Scientist: How does a small protein grip a surface where greasy valines and leucines sit among charged arginines and polar loops? That is the problem on this transposase from Hyphomicrobiales, whose sequence here may be a single domain.

The target is: MSVDAGPRTVGAEYAIEYLQEHPEAGLCCEDRRCWITPNANETDRQALLLEAIEAERLKDDPRLRLVSGIAHAGRSLWVVRRMT

The starting minibinder, 64 residues long, is: PSLLEMRRIVERVVREAGAKYGDKSYTNADVLETLHENGYEFDVDDPDFKSTLKSAREEYKAAQ

Modelled complex:
């Protein structure tokens, strides 16, 4: 059988749970593409995809924060905010 | 010559992030932000940076 067809698309509720369970993971957005990377220093890896409207819901979620200083123009990285 | 400098910088910043956020609870994102606060910007997808960060975190963990 051939390899998997690619990463699946998930909603905001699944994505936030994933991000909370995997503190090294992040939400990446570039142009109109949004995805979850399994590791914040591997932003080109797309483990899960999100529709733009679902990703916008996550960007407004107080449990996430934008990471400053990634050196990829036009790409944003959002990670789970530290709880304490 | 810049690889050696990158190693020195990343090793120092990992120690700073670990001290600030906890040696068992800091993340790669914490290191990236700490690098930015110190005036450094490395490409997160650069293989040399990825390897350097991984090695620096492993050495920091071993030293705790």
């Amino acid at each position: 059988m051939s390899v998997d067809a690619g990463p699946r698309t998930v909603g905001a509720e699944y994505a936030i749970e994933y991000l909370q369970e995997h503190p090294e993971a992040g939400l990446c957005c570039e142009d109109r593409r949004c995805w979850i990377t399994p590791n914040a220093n591997e932003t080109d890896r797309q483990a899960l995809l999100l529709e733009a409207i679902e990703a916008e819901r996550l960007k407004d979620d107080p449990r996430l924060r934008l990471v400053s200083g990634i050196a990829h123009a036009g790409r944003s990285l959002w990670v789970v905010r530290r709880m304490t | 010559p810049s690889l050696l400098e990158m190693r020195r910088i990343v090793e120092r910043v990992v120690r700073e992030a670990g001290a600030k956020y906890g040696d068992k609870s800091y993340t790669n994102a914490d290191v990236l932000e700490t690098l930015h606060e110190n005036g450094y910007e490395f490409d997160v997808d650069d293989p040399d940076f990825k390897s350097t960060l991984k090695s620096a975190r492993e050495e920091y963990k071993a030293a705790q």

Colleague: All the structures and outcomes here are computed predictions, untested by experiment. Each step makes substitutions in the template, meaning the best binder so far. Residues belong to the binder unless I assign them to the target.

Scientist: What does N to S at position 28, in helix 2, do?

Colleague: It is predicted to be advantageous and gives the new template. The starting design has no reliable placement, whereas S28 hydrogen-bonds to target E24 and N39, with a backbone bond to E24 as well. The smaller side chain may fit these loops more easily.

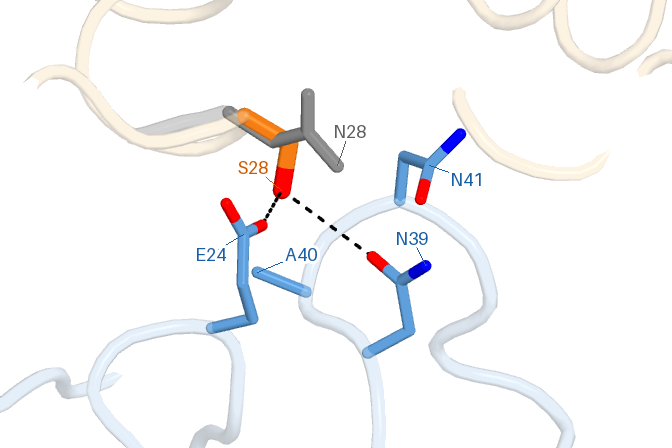
N to S at position 28 near target E24, N39, A40 and N41, with the old side chain gray, the new orange and target residues blue. Here and below, any dashes link polar atoms that lie close in one sampled model; the text follows the consensus of the predictions, so the two can differ.

Scientist: And E to Q at position 33 with R to N at position 57?

Colleague: That ranks far worse. In the template, E33 in helix 2 forms a salt bridge with target R65, and R57 in helix 3 forms one with target E24. With both charges removed, the binder has no dependable placement, though neither substitution can be blamed alone.

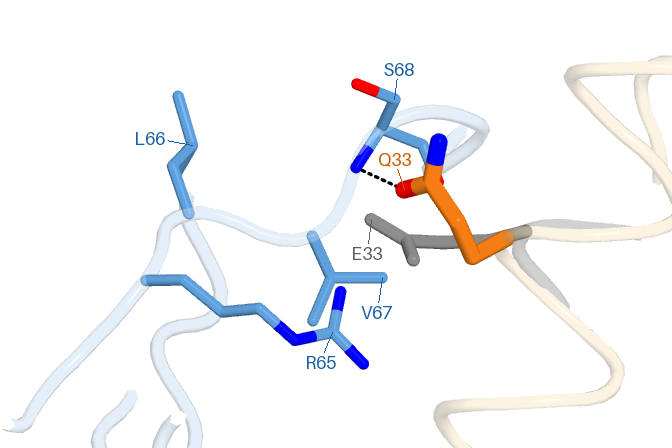
E to Q at position 33, beside target R65 through S68.

Scientist: What about S to D at position 28, D to Y at position 43 and V to E at position 44?

Colleague: A large predicted loss, with no settled pose. Loop residue D43 only grazes the target, but V44 packs against target T43 and I70. Acids may suit neither that spot nor position 28, next to the target's acidic E24.

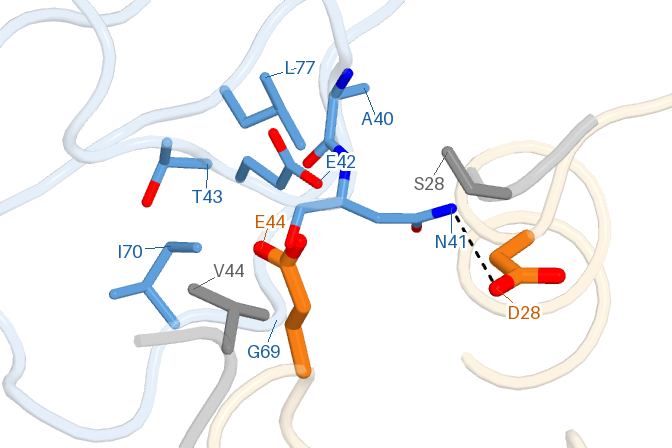
S to D at position 28 and V to E at position 44, with target N41, T43 and I70.

Scientist: Y to D at position 21, plus T to Y at position 27?

Colleague: The pair is predicted to be very damaging. Y21 in helix 1 lies against target R82, and loop residue T27 against target P23 and E24. The variant cannot be placed reliably, perhaps through lost aromatic packing or a crowded loop.

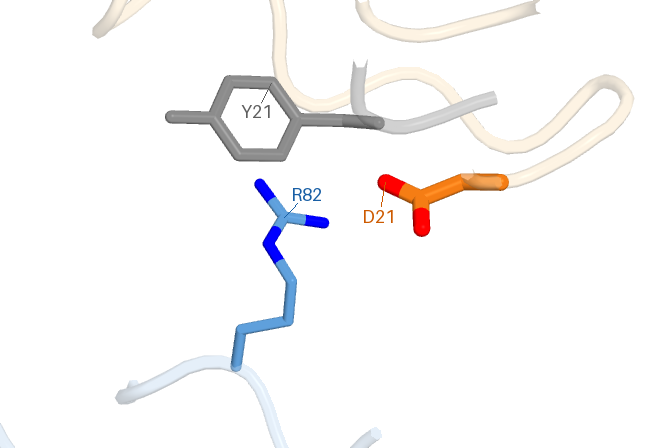
Y to D at position 21, overlaid on the template's pose by target R82.

Scientist: How does E to L at position 33 fare alone?

Colleague: It ranks better and is carried forward. E33's salt bridge to target R65 and hydrogen bond to the target's S68 backbone give way to leucine packing against target R65 and V67. Valine and the arginine's hydrocarbon stem plausibly favor a nonpolar neighbor. The pose also shifts: Y21, A29 and L32 gain contacts with target T84, E24 and A40 respectively, while S28 loses its bonds to target E24.

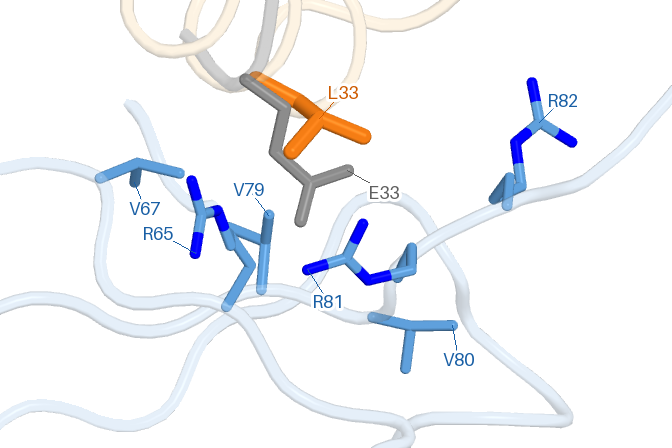
E to L at position 33 near target R65, V67 and V79, with the old binder overlaid on the new pose.

Scientist: And V to H at position 44?

Colleague: The predicted loss is large. V44 nestles against target S68 and L77 and makes a backbone hydrogen bond to that serine. Histidine leaves no trustworthy pose, suggesting that its larger, more polar ring fits poorly.

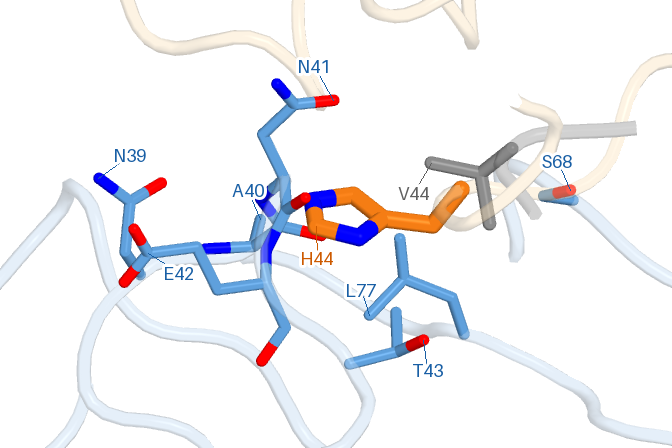
V to H at position 44, overlaid on the template's pose near target T43, S68 and L77.

Scientist: What happens with D to E at position 30?

Colleague: It ranks far worse. D30 in helix 2 forms a salt bridge with target R82, and with glutamate the docking becomes uncertain. The charge is the same, so the extra methylene presumably upsets the geometry.

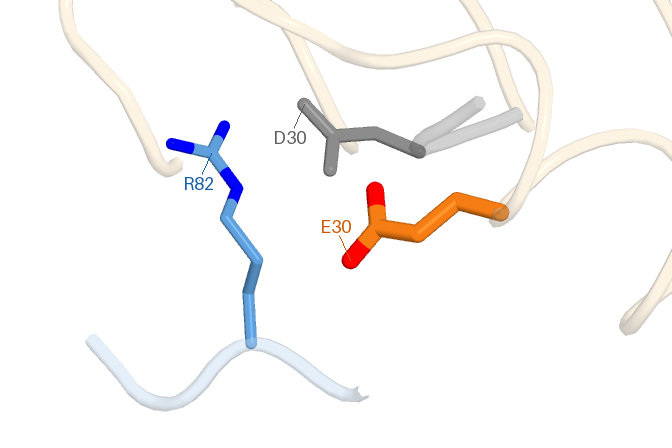
D to E at position 30, overlaid on the template's pose beside target R82.

Scientist: E to S at position 41, together with F to L at position 42?

Colleague: Strongly damaging, by prediction, and the placement is unresolved. In this loop, E41 has no lasting target contact, while F42 bonds to target S68 through its backbone. Leucine could make that bond too, so the contacts don't explain the result.

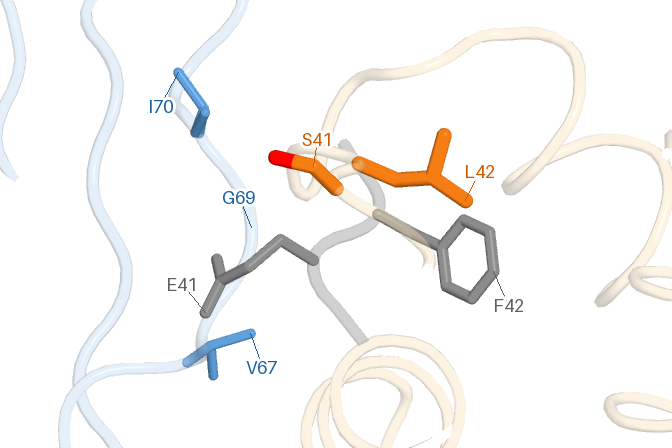
E to S at position 41 and F to L at position 42, near target V67, G69 and I70.

Scientist: How about Y to L at position 21 and V to E at position 44?

Colleague: This ranks much worse, with no clear pose. It removes the ring lying against target R82 and T84 and puts a charge where valine meets target L77. Either could be responsible.

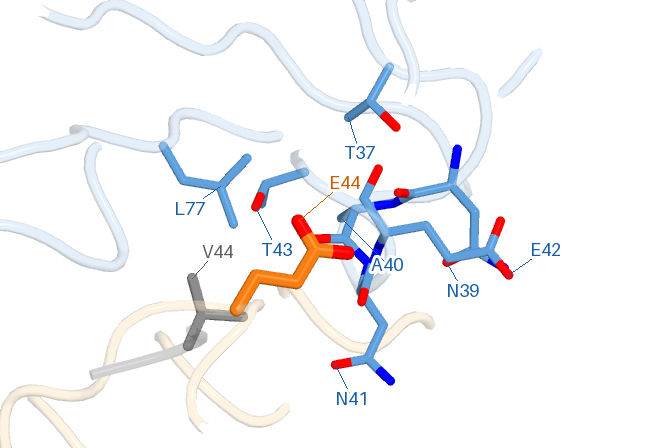
V to E at position 44, overlaid on the template's pose near target N41, T43 and L77.

Scientist: Take D to E at position 30, L to D at position 32 and D to R at position 43.

Colleague: A heavy predicted loss, without a credible placement. D43 only brushes target S68, but L32 packs against target A40 and V67, an unpromising setting for an acid. The glutamate, already damaging alone, could suffice.

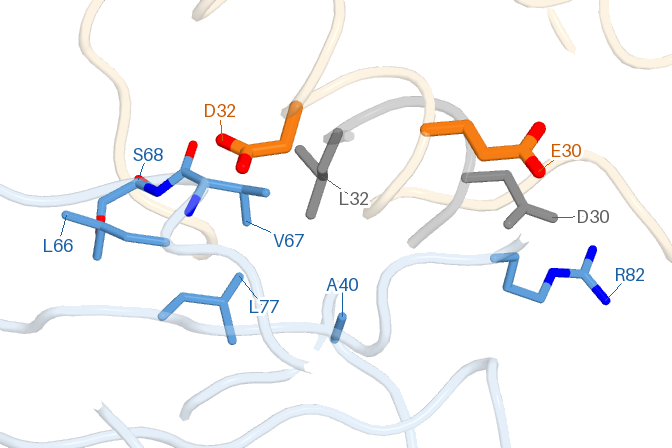
L to D at position 32 and D to E at position 30, overlaid on the template's pose near target A40, V67 and R82.

Scientist: H to E at position 36, with V to F at position 44?

Colleague: Together they rank far worse, and no reliable pose remains. H36 in helix 2 hydrogen-bonds to target R65 and the L66 backbone and touches target V67. Glutamate may disturb that arrangement, or phenylalanine may overfill the valine's space.

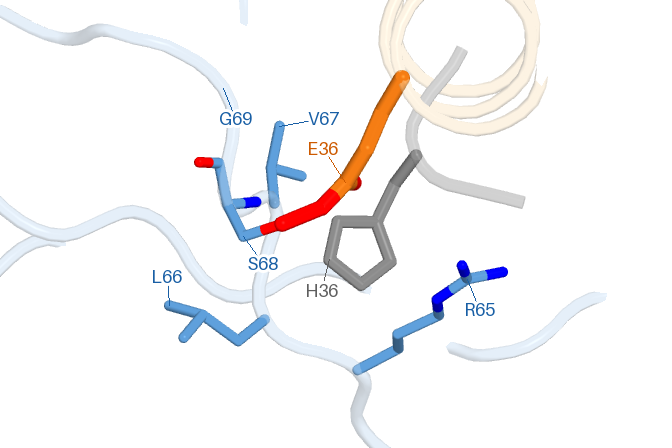
H to E at position 36, along target R65 through G69.

Scientist: What of T to R at position 27, A to I at position 29 and V to M at position 44?

Colleague: They are predicted to be severely damaging. T27 and A29 sit against target E24, and A29 also against target V79. All three side chains grow, so crowding may explain why the binder finds no definite position.

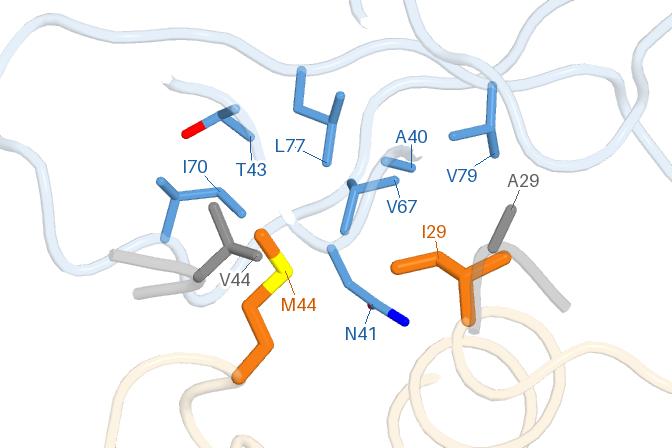
V to M at position 44 and A to I at position 29, with target T43, L77 and V79.

Scientist: K to M at position 20 and D to N at position 43?

Colleague: A predicted gain, so both enter the template. M20 in helix 1 rests on target T84 as lysine does, and N43 brushes target I70 as well as S68. Elsewhere, E37 gains a salt bridge with target R81, while V44's backbone bond and H36's packing against target R65 disappear. The credit cannot be divided.

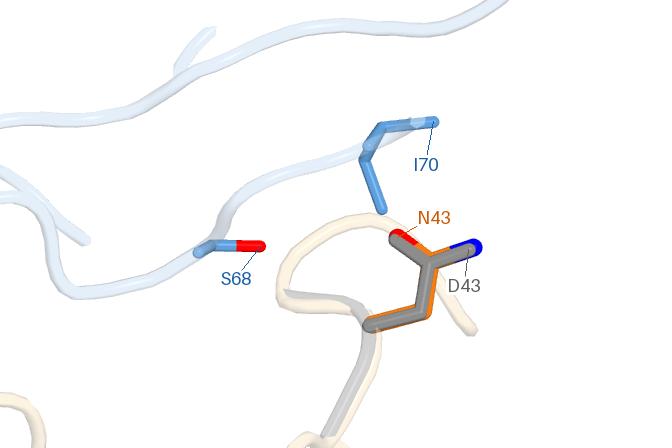
D to N at position 43, near target S68 and I70.

Scientist: And P to L at position 1, T to A at position 34 and H to V at position 36?

Colleague: That combination ranks worse. Positions 1 and 34 have no steady target contact before or after. V36 keeps the packing against target V67 but lacks histidine's bond to the target's L66 backbone. E37's bridge and Y21's contact with target T84 also go, which may contribute.

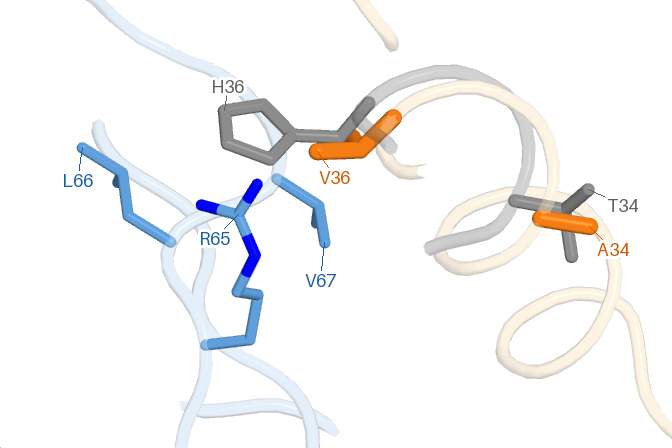
H to V at position 36 and T to A at position 34, with target R65, L66 and V67.

Scientist: T to E at position 27, L to M at position 32 and L to Q at position 53?

Colleague: The prediction is a large loss, with docking left uncertain. The original residues touch target E24, A40 and, faintly, N41 respectively. Repulsion between E27 and target E24 is one possible cause.

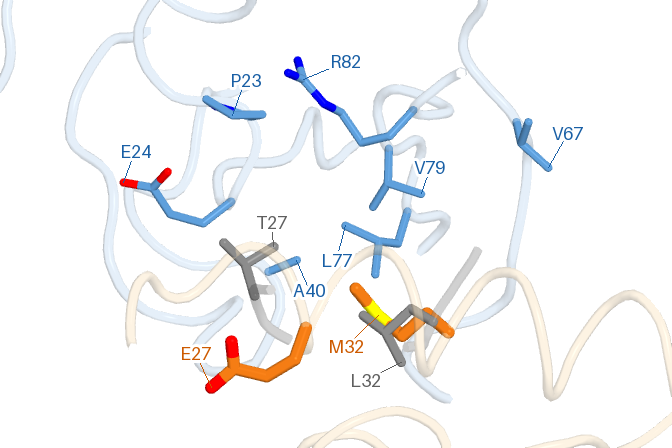
L to M at position 32 and T to E at position 27, near target E24, A40 and V67.

Scientist: What about T to S at position 27, E to D at position 37 and R to M at position 57?

Colleague: These are predicted to be advantageous and are kept. S27 still meets target E24, D37 still bridges to target R81, and position 57 has no persistent contact either way. S28, L33 and V44 gain contacts with target N41, V79 and T43 respectively, so the shorter side chains may permit closer seating.

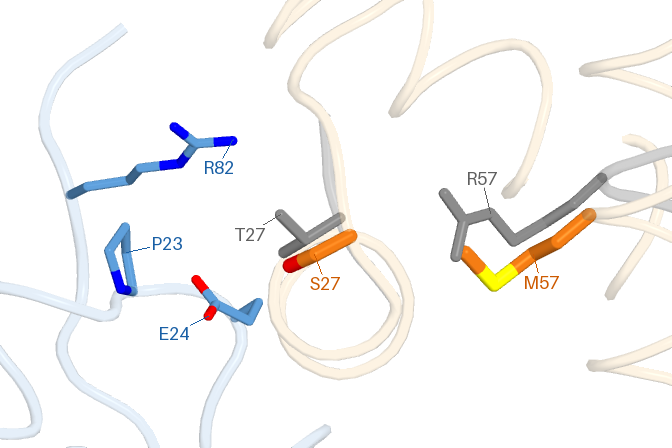
T to S at position 27 and R to M at position 57, with target P23, E24 and R82.

Scientist: Y to M at position 26, with H to V at position 36?

Colleague: This ranks better and becomes the template. Loop position 26 loses a glancing contact with target R82, and V36 keeps target V67 while giving up the bond to target L66. D37 switches its bridge from target R81 to R65, and L32 leaves target A40. Since V36 also appears in a worse design, its value may depend on context, or M26 may supply the gain.

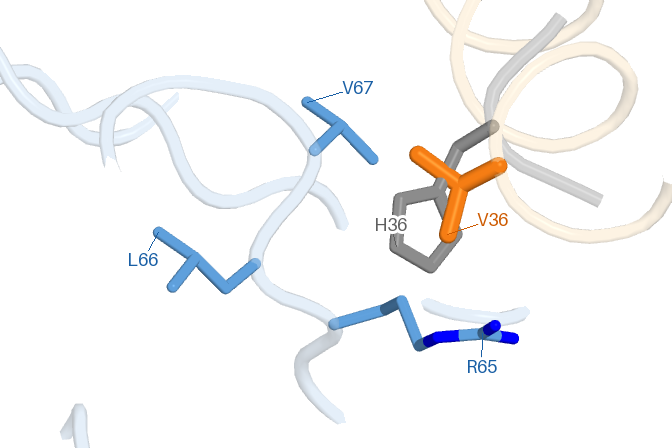
H to V at position 36, beside target R65, L66 and V67.

Scientist: And V to A at position 13?

Colleague: It is predicted to be tolerated, ranking about the same, so the template stays. Neither side chain at this helix 1 position engages the target steadily, although contacts shift at L32 and F42.

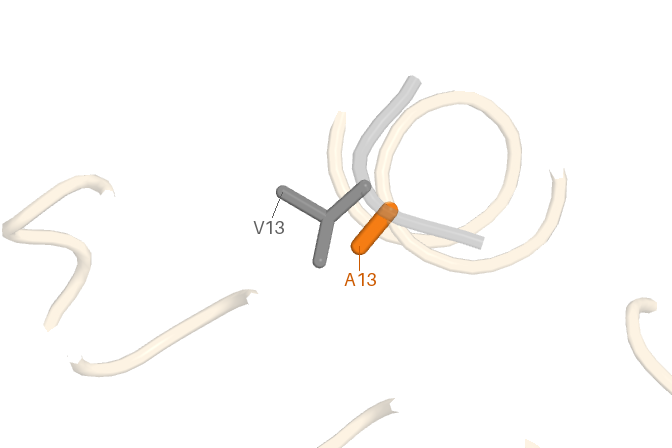
V to A at position 13, with no target residue close enough to show.

Scientist: D to E at position 30, with N to Y at position 43?

Colleague: A large predicted loss. E30 retains the bridge to target R82, and Y43 packs against target I70 instead of skimming S68. However, S28 and K50 lose hydrogen bonds to target N41, with S28 turning to target N39. Keeping the bridge with a longer acid may displace other contacts, though tyrosine could contribute.

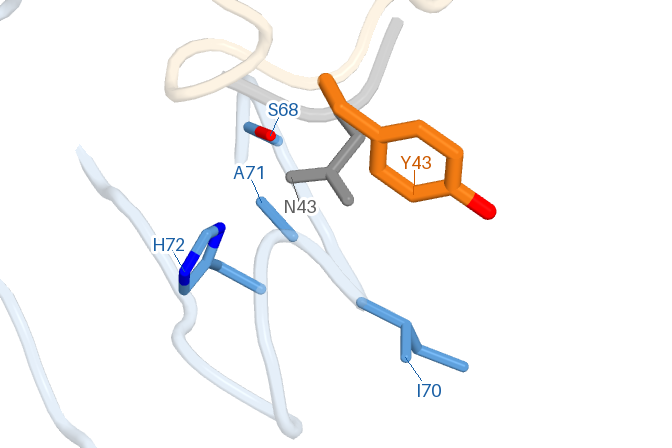
N to Y at position 43, near target S68, I70, A71 and H72.

Scientist: Which design is best overall?

Colleague: The template that acquires M26 and V36. It ranks far better than the start, and its predicted interface is confident.

Its sequence is: PSLLEMRRIVERVVREAGAMYGDKSMSSADVLLTLVDNGYEFNVDDPDFKSTLKSAMEEYKAAQ

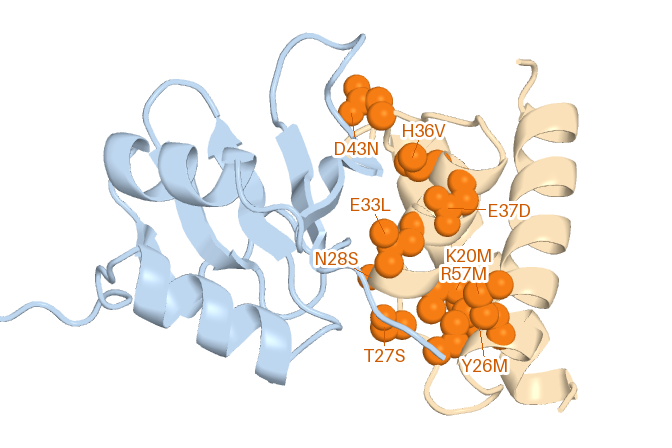
The final complex, with the target pale blue, the binder pale orange and side chains that differ from the start as orange spheres.

Scientist: So what does this target want from a binder?

Colleague: The predictions favor a nonpolar helix face, A29, L32, L33 and V36, over the target's strand residues V67 and V79. Short acids flank it, D30 pairing with target R82 and D37 with target R65. Small, polar S28 hydrogen-bonds to target N41, while M20 and Y21 cover the target's loop around R82 and T84. The backbones of F42 and V44 bond to target S68, with compact V44 against target L77. D45 pairs with target R75, and K50 bonds to target N41 and T43.

Single substitutions support S28, D30, L33 and V44 most directly. The predictions argue against a longer acid at position 30 or histidine at 44. Less certainly, because those substitutions come in groups, they disfavor other bulky or charged residues at 44, larger side chains at 27 and 29, acids at 28 and 32, and losing the aromatic rings at 21 and 42.